# Designing a minibinder for a DUF2293 protein

The target is a DUF2293 domain-containing protein from Hyphomicrobiales.

Target sequence: MISDKAYRLRQVRKTLKLMIPNASLYDFQKVMTIAEGSHLRHLPSPILAWRSVTTHIRHNHTQYDALLEEGYDIESAKHFVLDIMNETLELWGATKRIEVNEISEIEE

Starting binder: SLEEIAQRIYQRLLSKGFSEESAEKFIGHFVRMVREAIEKLEEEGESEAAKSLAIRRLARAAARLADFLAERARAKASQ

The predicted pose of the binder on its target:
């Protein structure tokens, strides 16, 4: 029997396999963990998947957290990391890209 | 070189209206971020090409941030 939660997570996994096909197993698993624990898990699976990918990249593949520690505000940190995040997405085979306004909903 | 890149960013900040103090603080943050990134790459055994690429990526990001901060400051001044 598949619960509603299990079904949604299965759909997120399917979406991620298409969205970030060349990501390492490590990165894929980190993104799934974020999606499983998200307070935003009620979102449609494509939206939850994308937010989980961008959250993972921002915190683990950029200097985003370091900039916040230096006292830069969230908007400034987002501008700094935008190109770095999109380069990571390209390496992972994603066709979708991040625009500045898409980082406004950040899970801390 | 990191020093040449940092000097170019510094001059860019001054040309956009940053004070010497603000430009020096920004460059300090940039240089530290670069040094930390290089140390991590060295710990991972990465090539000189990988380190050079990291410097260029961070320099482009720093220039983008400098432009954003200058535009935001100009917009506030005209309100």
């Amino acid at each position: 029997m598949i619960s509603d939660k299990a079904y949604r997570l299965r759909q997120v996994r399917k979406t991620l396999k298409l969205m970030i096909p060349n990501a390492s197993l490590y990165d894929f698993q980190k993104v799934m963990t974020i999606a499983e624990g998200s307070h935003l898990r009620h979102l449609p699976s494509p939206i939850l998947a994308w937010r989980s990918v961008t959250t993972h990249i921002r915190h683990n593949h950029t200097q985003y957290d370091a900039l916040l520690e230096e006292g830069y505000d969230i908007e400034s940190a987002k501008h700094f990391v935008l190109d770095i995040m999109n380069e990571t997405l390209e390496l992972w085979g994603a066709t979708k890209r991040i625009e500045v306004n898409e980082i406004s909903e950040i899970e801390e | 070189s990191l020093e040449e890149i940092a000097q170019r960013i510094y001059q860019r900040l001054l040309s956009k209206g940053f004070s010497e103090e603000s430009a020096e603080k920004f460059i300090g943050h940039f240089v530290r971020m670069v040094r930390e990134a290089i140390e991590k790459l060295e710990e991972e055994g990465e090539s000189e090409a990988a380190k050079s690429l990291a410097i260029r990526r961070l320099a482009r990001a720093a220039a983008r941030l400098a432009d954003f901060l200058a535009e935001r400051a100009r917009a506030k001044a005209s309100q």

All structures and binding effects here are computed with a model, and none is measured.

## Helices 2 and 3, around target F80 and E87

Problem: What does A61G, in the binder's third helix, do to the starting design?

Solution: Predicted binding is improved. A61 rests against target F80, whereas glycine only grazes the ring. Nearby, binder R60 gains contact with target D83 and binder R64 with H79 and L82, although binder R72 loses its salt bridge to E75. Removing the methyl group may let the helix settle closer to the target. This variant becomes the baseline.

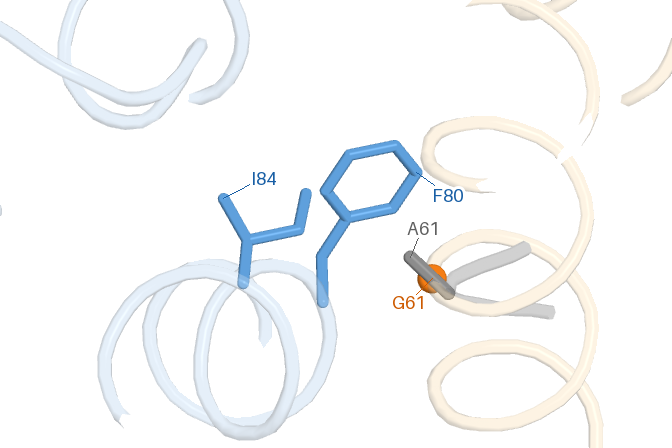
A61G beside target F80 and I84, with the old side chain in gray, the new one in orange and target residues in blue. Here and below, any dashes link polar atoms that lie close in one sampled model; some don't hold up in repeat predictions, and the text doesn't count them.

Problem: How does the same helix respond to R57G, R60Y and F68G together?

Solution: The variant ranks far worse, and the model cannot place it reliably. In the baseline, binder R57 touches target I84 and pairs with E87, R60 forms salt bridges with D83 and E87, and F68 lies against E75, S76 and H79. The mutations remove two positive charges facing acidic residues and a broad aromatic surface. Any of these losses could matter, and all three mutations are dropped.

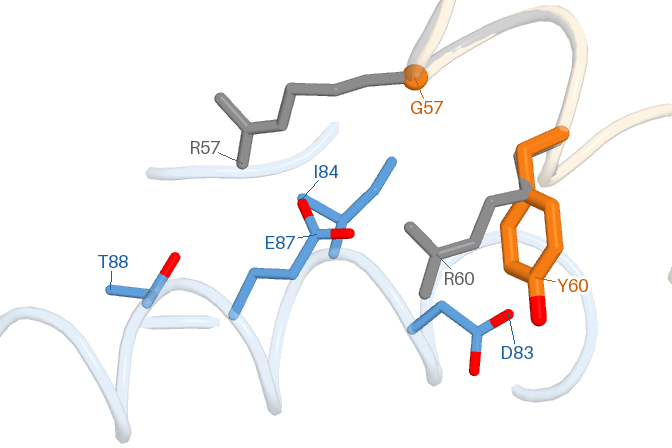
R60Y and R57G laid onto the baseline pose, with target D83, I84, E87 and T88.

Problem: What happens when R35E reverses a charge on helix 2?

Solution: Predicted binding is essentially unchanged. Neither arginine nor glutamate makes a lasting contact with the target here, which probably explains the tolerance. The baseline keeps R35.

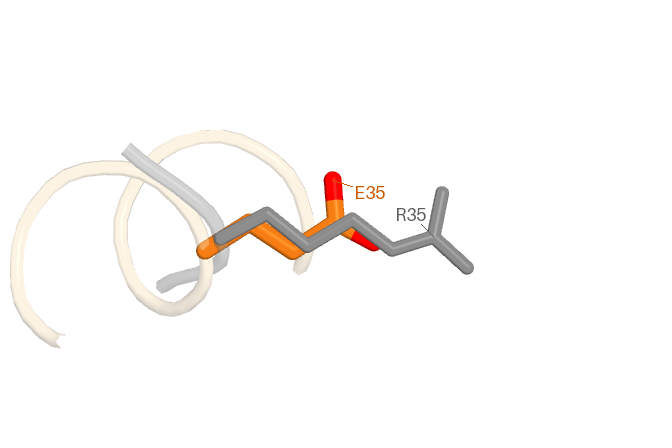
R35E, with no target residue near enough to show.

Problem: What comes of pairing M33I on helix 2 with R57K on helix 3?

Solution: The result is a large predicted gain. Binder M33 touches target Q63, L67 and F80, and the shorter, branched isoleucine keeps Q63 and L67 while letting go of F80. K57 preserves the arginine's contact with I84 and its salt bridge to E87. Binder R32 also comes to rest against target E70, already its charge partner.

Isoleucine may fit more snugly than flexible methionine, but neither mutation is tried alone, so the credit stays with the pair. Both enter the baseline.

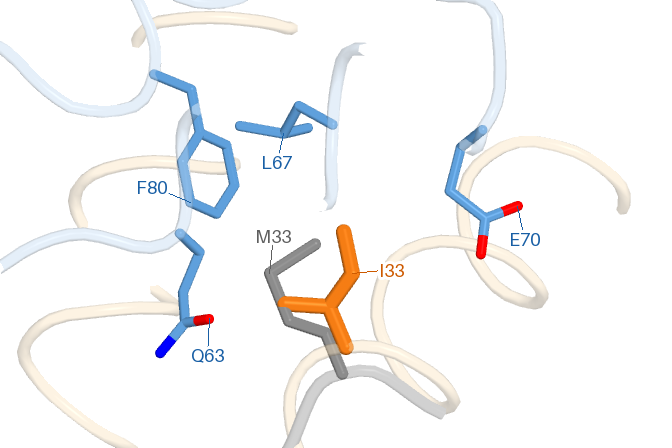
M33I among target Q63, L67, E70 and F80.

Problem: What is the effect of R32H, L58Y and G61W, spread over both helices?

Solution: The modelled interaction gets much weaker, and the binder's placement becomes uncertain. Binder R32 forms a salt bridge with target E70 that a shorter, mostly neutral histidine is unlikely to reproduce. L58 sits against Q63 and F80, with G61 just beside that ring. Two large aromatics could crowd this spot, consistent with the earlier preference for glycine over alanine, though the individual effects cannot be separated. None is kept.

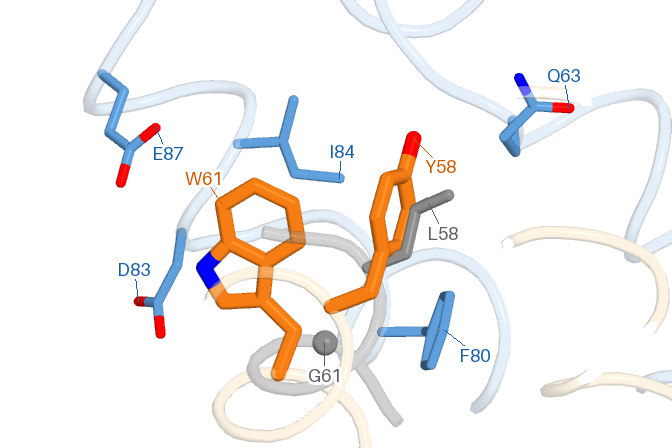
L58Y and G61W with target Q63, F80, D83, I84 and E87.

## The binder's periphery

Problem: What does K16Q do on helix 1?

Solution: It ranks far worse, with no dependable binding arrangement. Binder K16 has no regular partner on the target, so the contacts do not explain why removing its charge has this effect. The lysine stays.

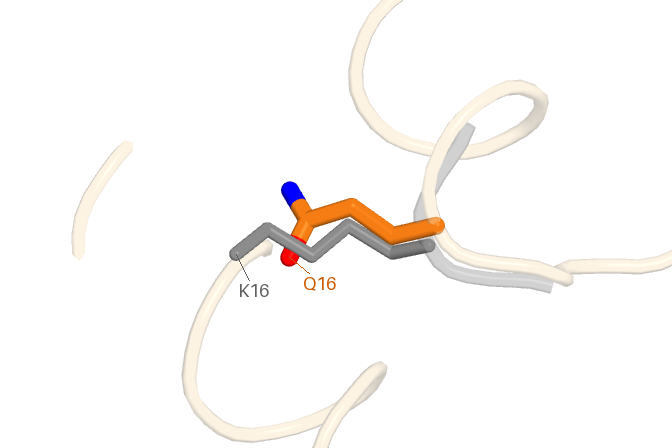
K16Q laid onto the baseline pose, with no target residue close enough to draw.

Problem: And S78A, near the end of helix 3?

Solution: Predicted binding is sharply reduced, and the model is unsure where the binder sits. The mutation only removes a hydroxyl group from a residue that does not steadily touch the target, so the interface offers no explanation. It is set aside.

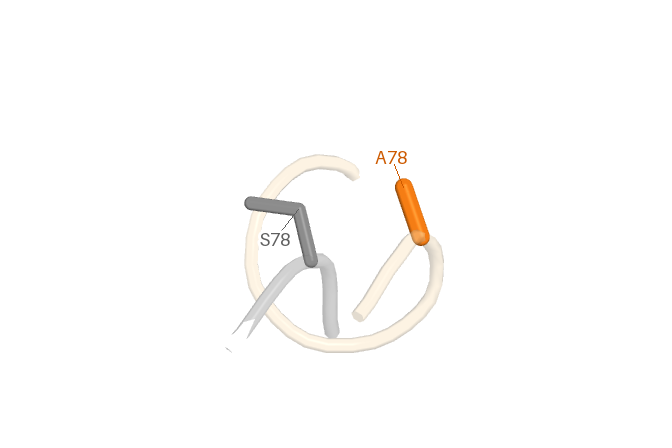
S78A overlaid on the baseline pose, too far from target residues for any to appear.

Problem: How does A49E, at the other end of that helix, compare?

Solution: It ranks about level with the baseline. Binder position 49 makes no sustained target contact as alanine or glutamate, so the added charge appears to have little to act on. The baseline retains alanine.

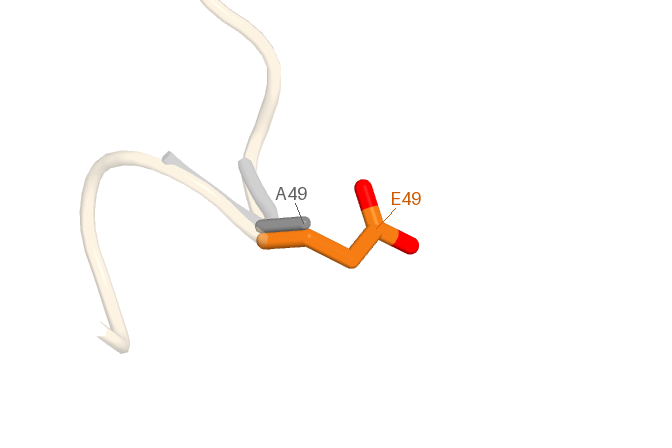
A49E, with no target residue in drawing range.

## Around target E70 and Y72, and the supporting helices

Problem: What follows from combining H29Y, R60N and A62Y?

Solution: A large predicted loss follows, with no trustworthy model of the complex. Binder H29 lies against target E70 and Y72 and hydrogen bonds to Y72, a geometry that the longer tyrosine may not match. Asparagine cannot replace the salt bridge between R60 and target E87. A62 only brushes F80, and a tyrosine there could cause crowding. With several plausible causes, the set is discarded.

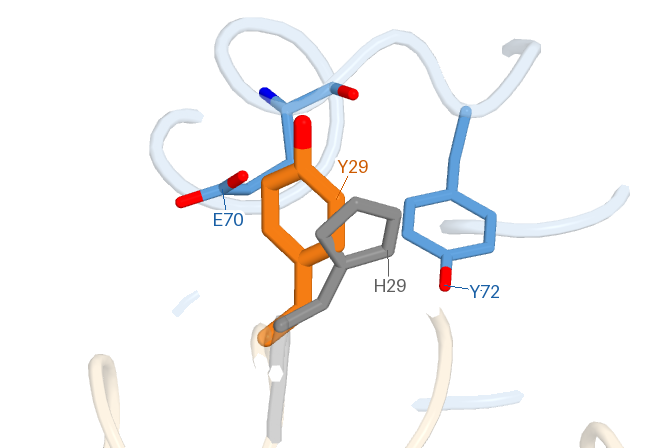
H29Y laid onto the baseline pose beside target E70 and Y72.

Problem: What do E36K on helix 2 and D67N on helix 3 do together?

Solution: The pair is expected to hurt considerably, and the binder loses its well-defined position. Neither original residue has a steady target contact. Both mutations make the binder more positive, which might seem suitable for an acidic site, but the prediction does not reward it. The contacts give no reason, and the baseline stands.

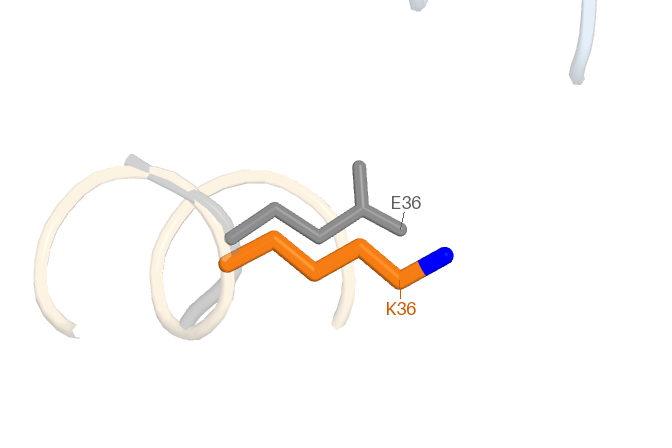
E36K superimposed on the baseline pose, with no target residue near enough to show.

Problem: How does a variant carrying E24R, A66I and S78A fare?

Solution: The modelled interaction gets stronger. None of these binder positions holds a contact with the target before or after mutation. Elsewhere, binder F26 regains the contact with target Y72 that it has in the starting design, while R32 no longer rests against E70 but keeps its salt bridge.

An indirect adjustment of the helices is possible, perhaps through the bulkier I66, but no single mutation can be credited. S78A, strongly unfavorable alone, is part of a predicted gain here, so its effect seems to depend on context. All three join the baseline.

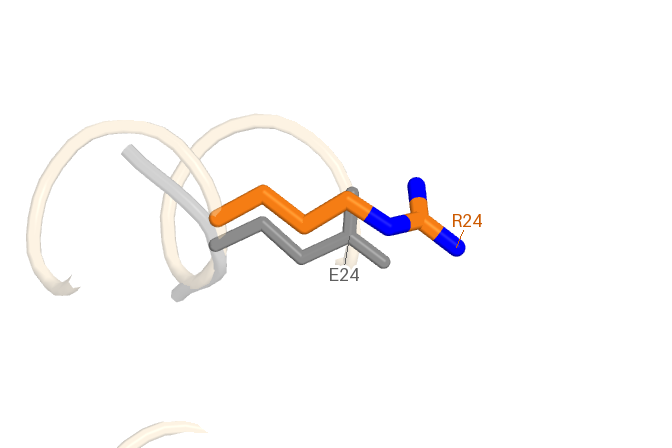
E24R, with no target residue close enough to draw.

Problem: What happens when R12Y on helix 1 is combined with A49E?

Solution: The variant ranks far worse and cannot be positioned with confidence. Neither binder residue engages the target in the baseline, so no lost contact accounts for this. A49E's neutral result points toward R12Y, but that result comes from an earlier baseline and R12Y is never tried alone. Neither is adopted.

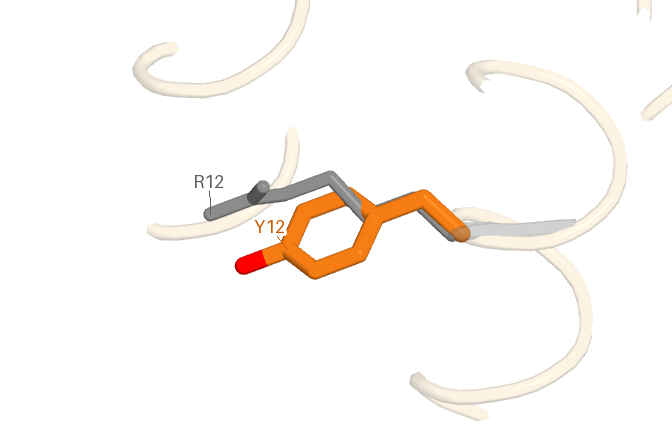
R12Y laid onto the baseline pose, with no target residue in drawing range.

## The target's E75 to D83 stretch and the helices facing it

Problem: What do L58V and R64M do to helix 3?

Solution: Predicted binding is greatly reduced, and no convincing arrangement emerges. Binder L58 reaches target Q63 and F80, and valine may be too short to do so. R64 lies along H79 and L82 and forms a salt bridge with D83. Methionine could imitate its greasy stem but lacks its charge. Either change could be responsible, and both are rejected.

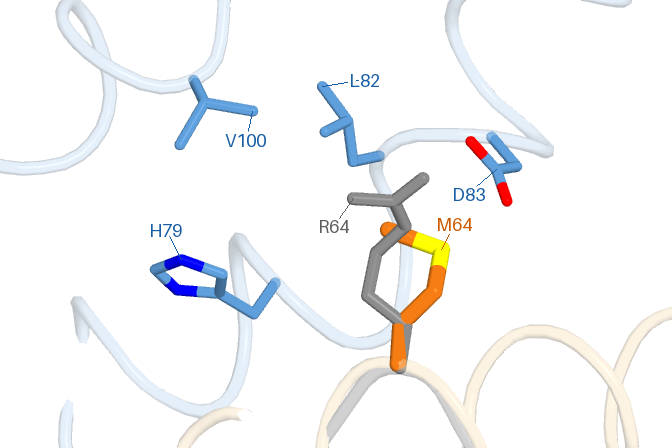
R64M overlaid on the baseline pose, with target H79, L82, D83 and V100.

Problem: What does E36K do on its own?

Solution: It brings a large predicted loss, again leaving the binder's position unclear. This charge reversal is therefore enough without D67N. Binder E36 has no persistent target contact, so a role in stabilizing the binder itself is only a guess. The glutamate remains.

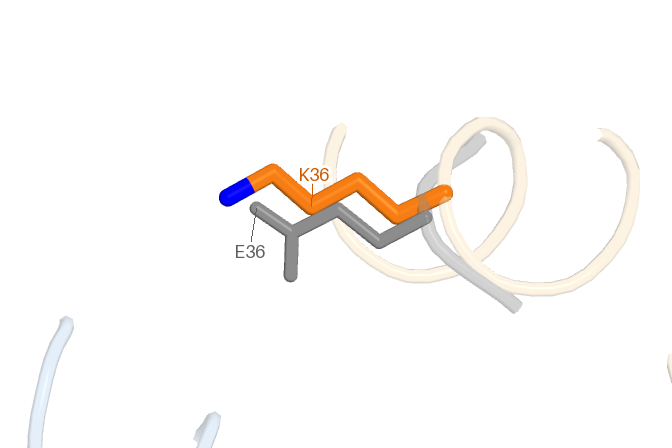
E36K placed on the baseline pose, with no target residue nearby to draw.

Problem: Does the picture change when E36K is paired with A62G?

Solution: This variant also ranks far worse, without a reliable fit to the target. Binder A62 has only a glancing contact with target F80, and glycine removes its methyl group. E36K alone gives a similar result, so this variant says little about A62G. The baseline is unchanged.

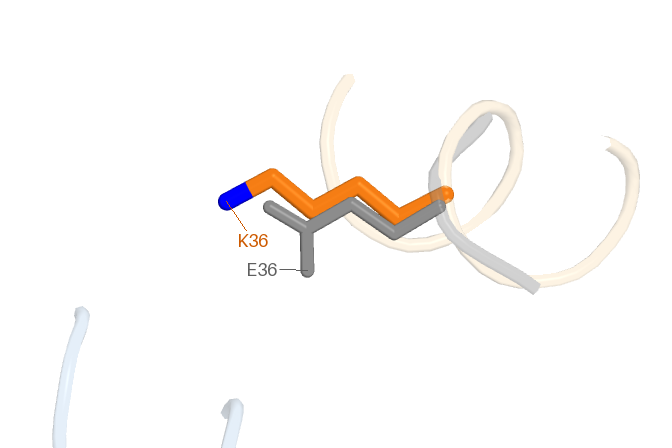
E36K from the paired variant, laid onto the baseline pose with no target residue close enough to show.

Problem: What is the effect of F68R, farther along helix 3?

Solution: The modelled interaction gets much weaker. Arginine touches the same target residues as phenylalanine, E75, S76 and H79, and even adds a salt bridge to E75. Elsewhere, however, binder L58 loses contact with target Q63 and binder R60 loses its salt bridge to E87.

The flat, rigid ring may seat the helix in a way that a flexible, charged chain cannot, and an exposed ion pair often contributes little because water competes for both partners. F68 stays.

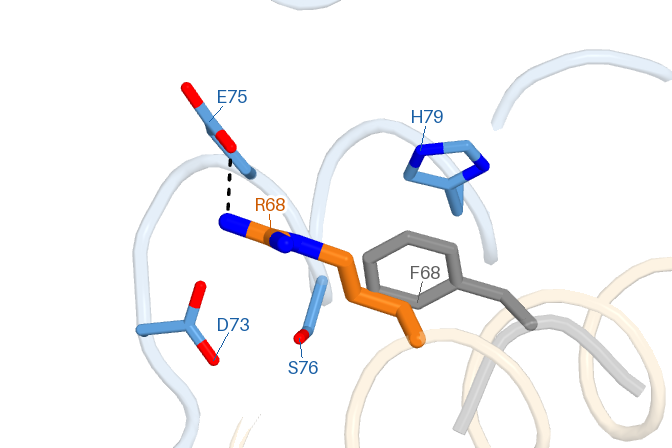
F68R with target D73, E75, S76 and H79.

## Around target L67, Y72 and F80

Problem: How do I33T on helix 2 and L65I on helix 3 fare together?

Solution: They are expected to hurt badly, and the model finds no secure placement. In this baseline, binder I33 contacts target Q63, L67 and E70, while L65 nestles among Y72, S76 and F80. Threonine shrinks the first side chain and puts a hydroxyl near a leucine. Isoleucine keeps the second one's size but moves its branch toward the backbone. Either could spoil the hydrophobic fit, and neither is carried forward.

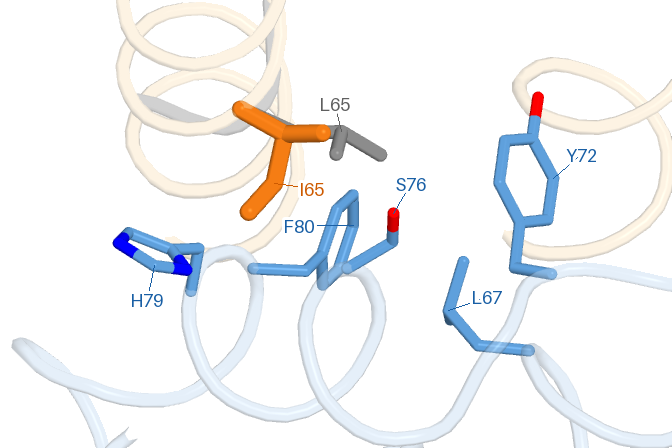
L65I laid onto the baseline pose, with target L67, Y72, S76, H79 and F80.

Problem: What does A62G do by itself?

Solution: Predicted binding is about the same. Alanine and glycine both just skim target F80, so the methyl group appears to add little. This supports E36K as the cause of the pair's predicted loss. The baseline keeps A62.

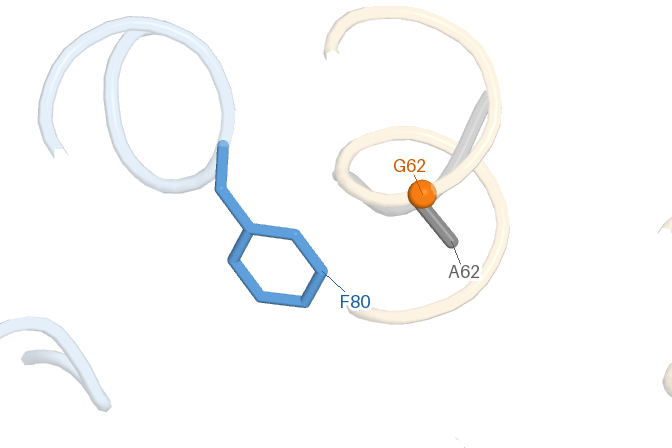
A62G beside target F80.

Problem: How does H29Y fare as a single mutation?

Solution: It ranks far worse, and the modelled complex becomes uncertain. Binder H29 fits against target E70 and Y72 and hydrogen bonds to Y72. Tyrosine is also aromatic and can form hydrogen bonds, but it is larger and its polar group sits farther out, which probably mismatches this loop. H29Y could by itself account for the result with R60N and A62Y, leaving their effects unknown. Histidine stays.

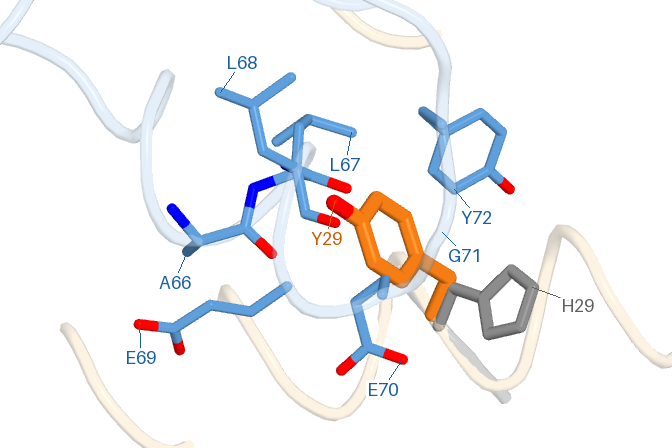
H29Y overlaid on the baseline pose, with target A66, L67, L68, E69, E70, G71 and Y72.

## What this target wants from a binder

The best design carries E24R, M33I, R57K, G in place of A61, A66I and S78A. It ranks far better than the start, and its interface is predicted with confidence.

Final binder: SLEEIAQRIYQRLLSKGFSEESARKFIGHFVRIVREAIEKLEEEGESEAAKSLAIRKLARGAARLIDFLAERARAKAAQ

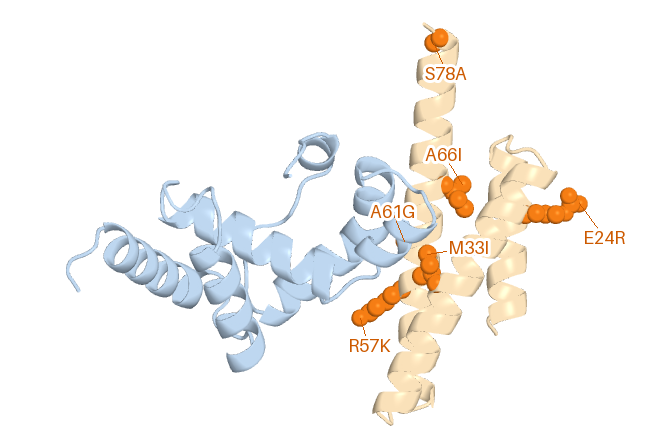
The whole final complex, with the target in pale blue, the binder in pale orange and side chains that differ from the start as orange spheres.

The predictions favor a closely fitted hydrophobic center around target L67, Y72 and F80. Binder F26, I33, L58 and L65 supply it, with glycine at 61 beside F80 and either alanine or glycine at 62. On either side, single mutations support histidine over tyrosine at binder position 29, hydrogen bonded to target Y72, and phenylalanine over arginine at 68, against E75, S76 and H79.

Around that center, the favored design meets the target's acidic residues with long, positive side chains. Binder R32 pairs with E70, K57 and R60 with E87, R64 with D83, and R72 with D73. Variants that remove the charge at 32, 57, 60 or 64 all rank far worse, though each carries other mutations too.

The predictions argue against bulky aromatics at binder positions 58, 61 and 62 and against reshaping I33 and L65, with the caveat that these changes appear only in combinations. They also disfavor adding positive charge indiscriminately, as F68R and E36K show. Positions without target contacts still need care: R35E and A49E are each tolerated, but the model prefers to keep K16 and E36, and it accepts S78A only alongside E24R and A66I.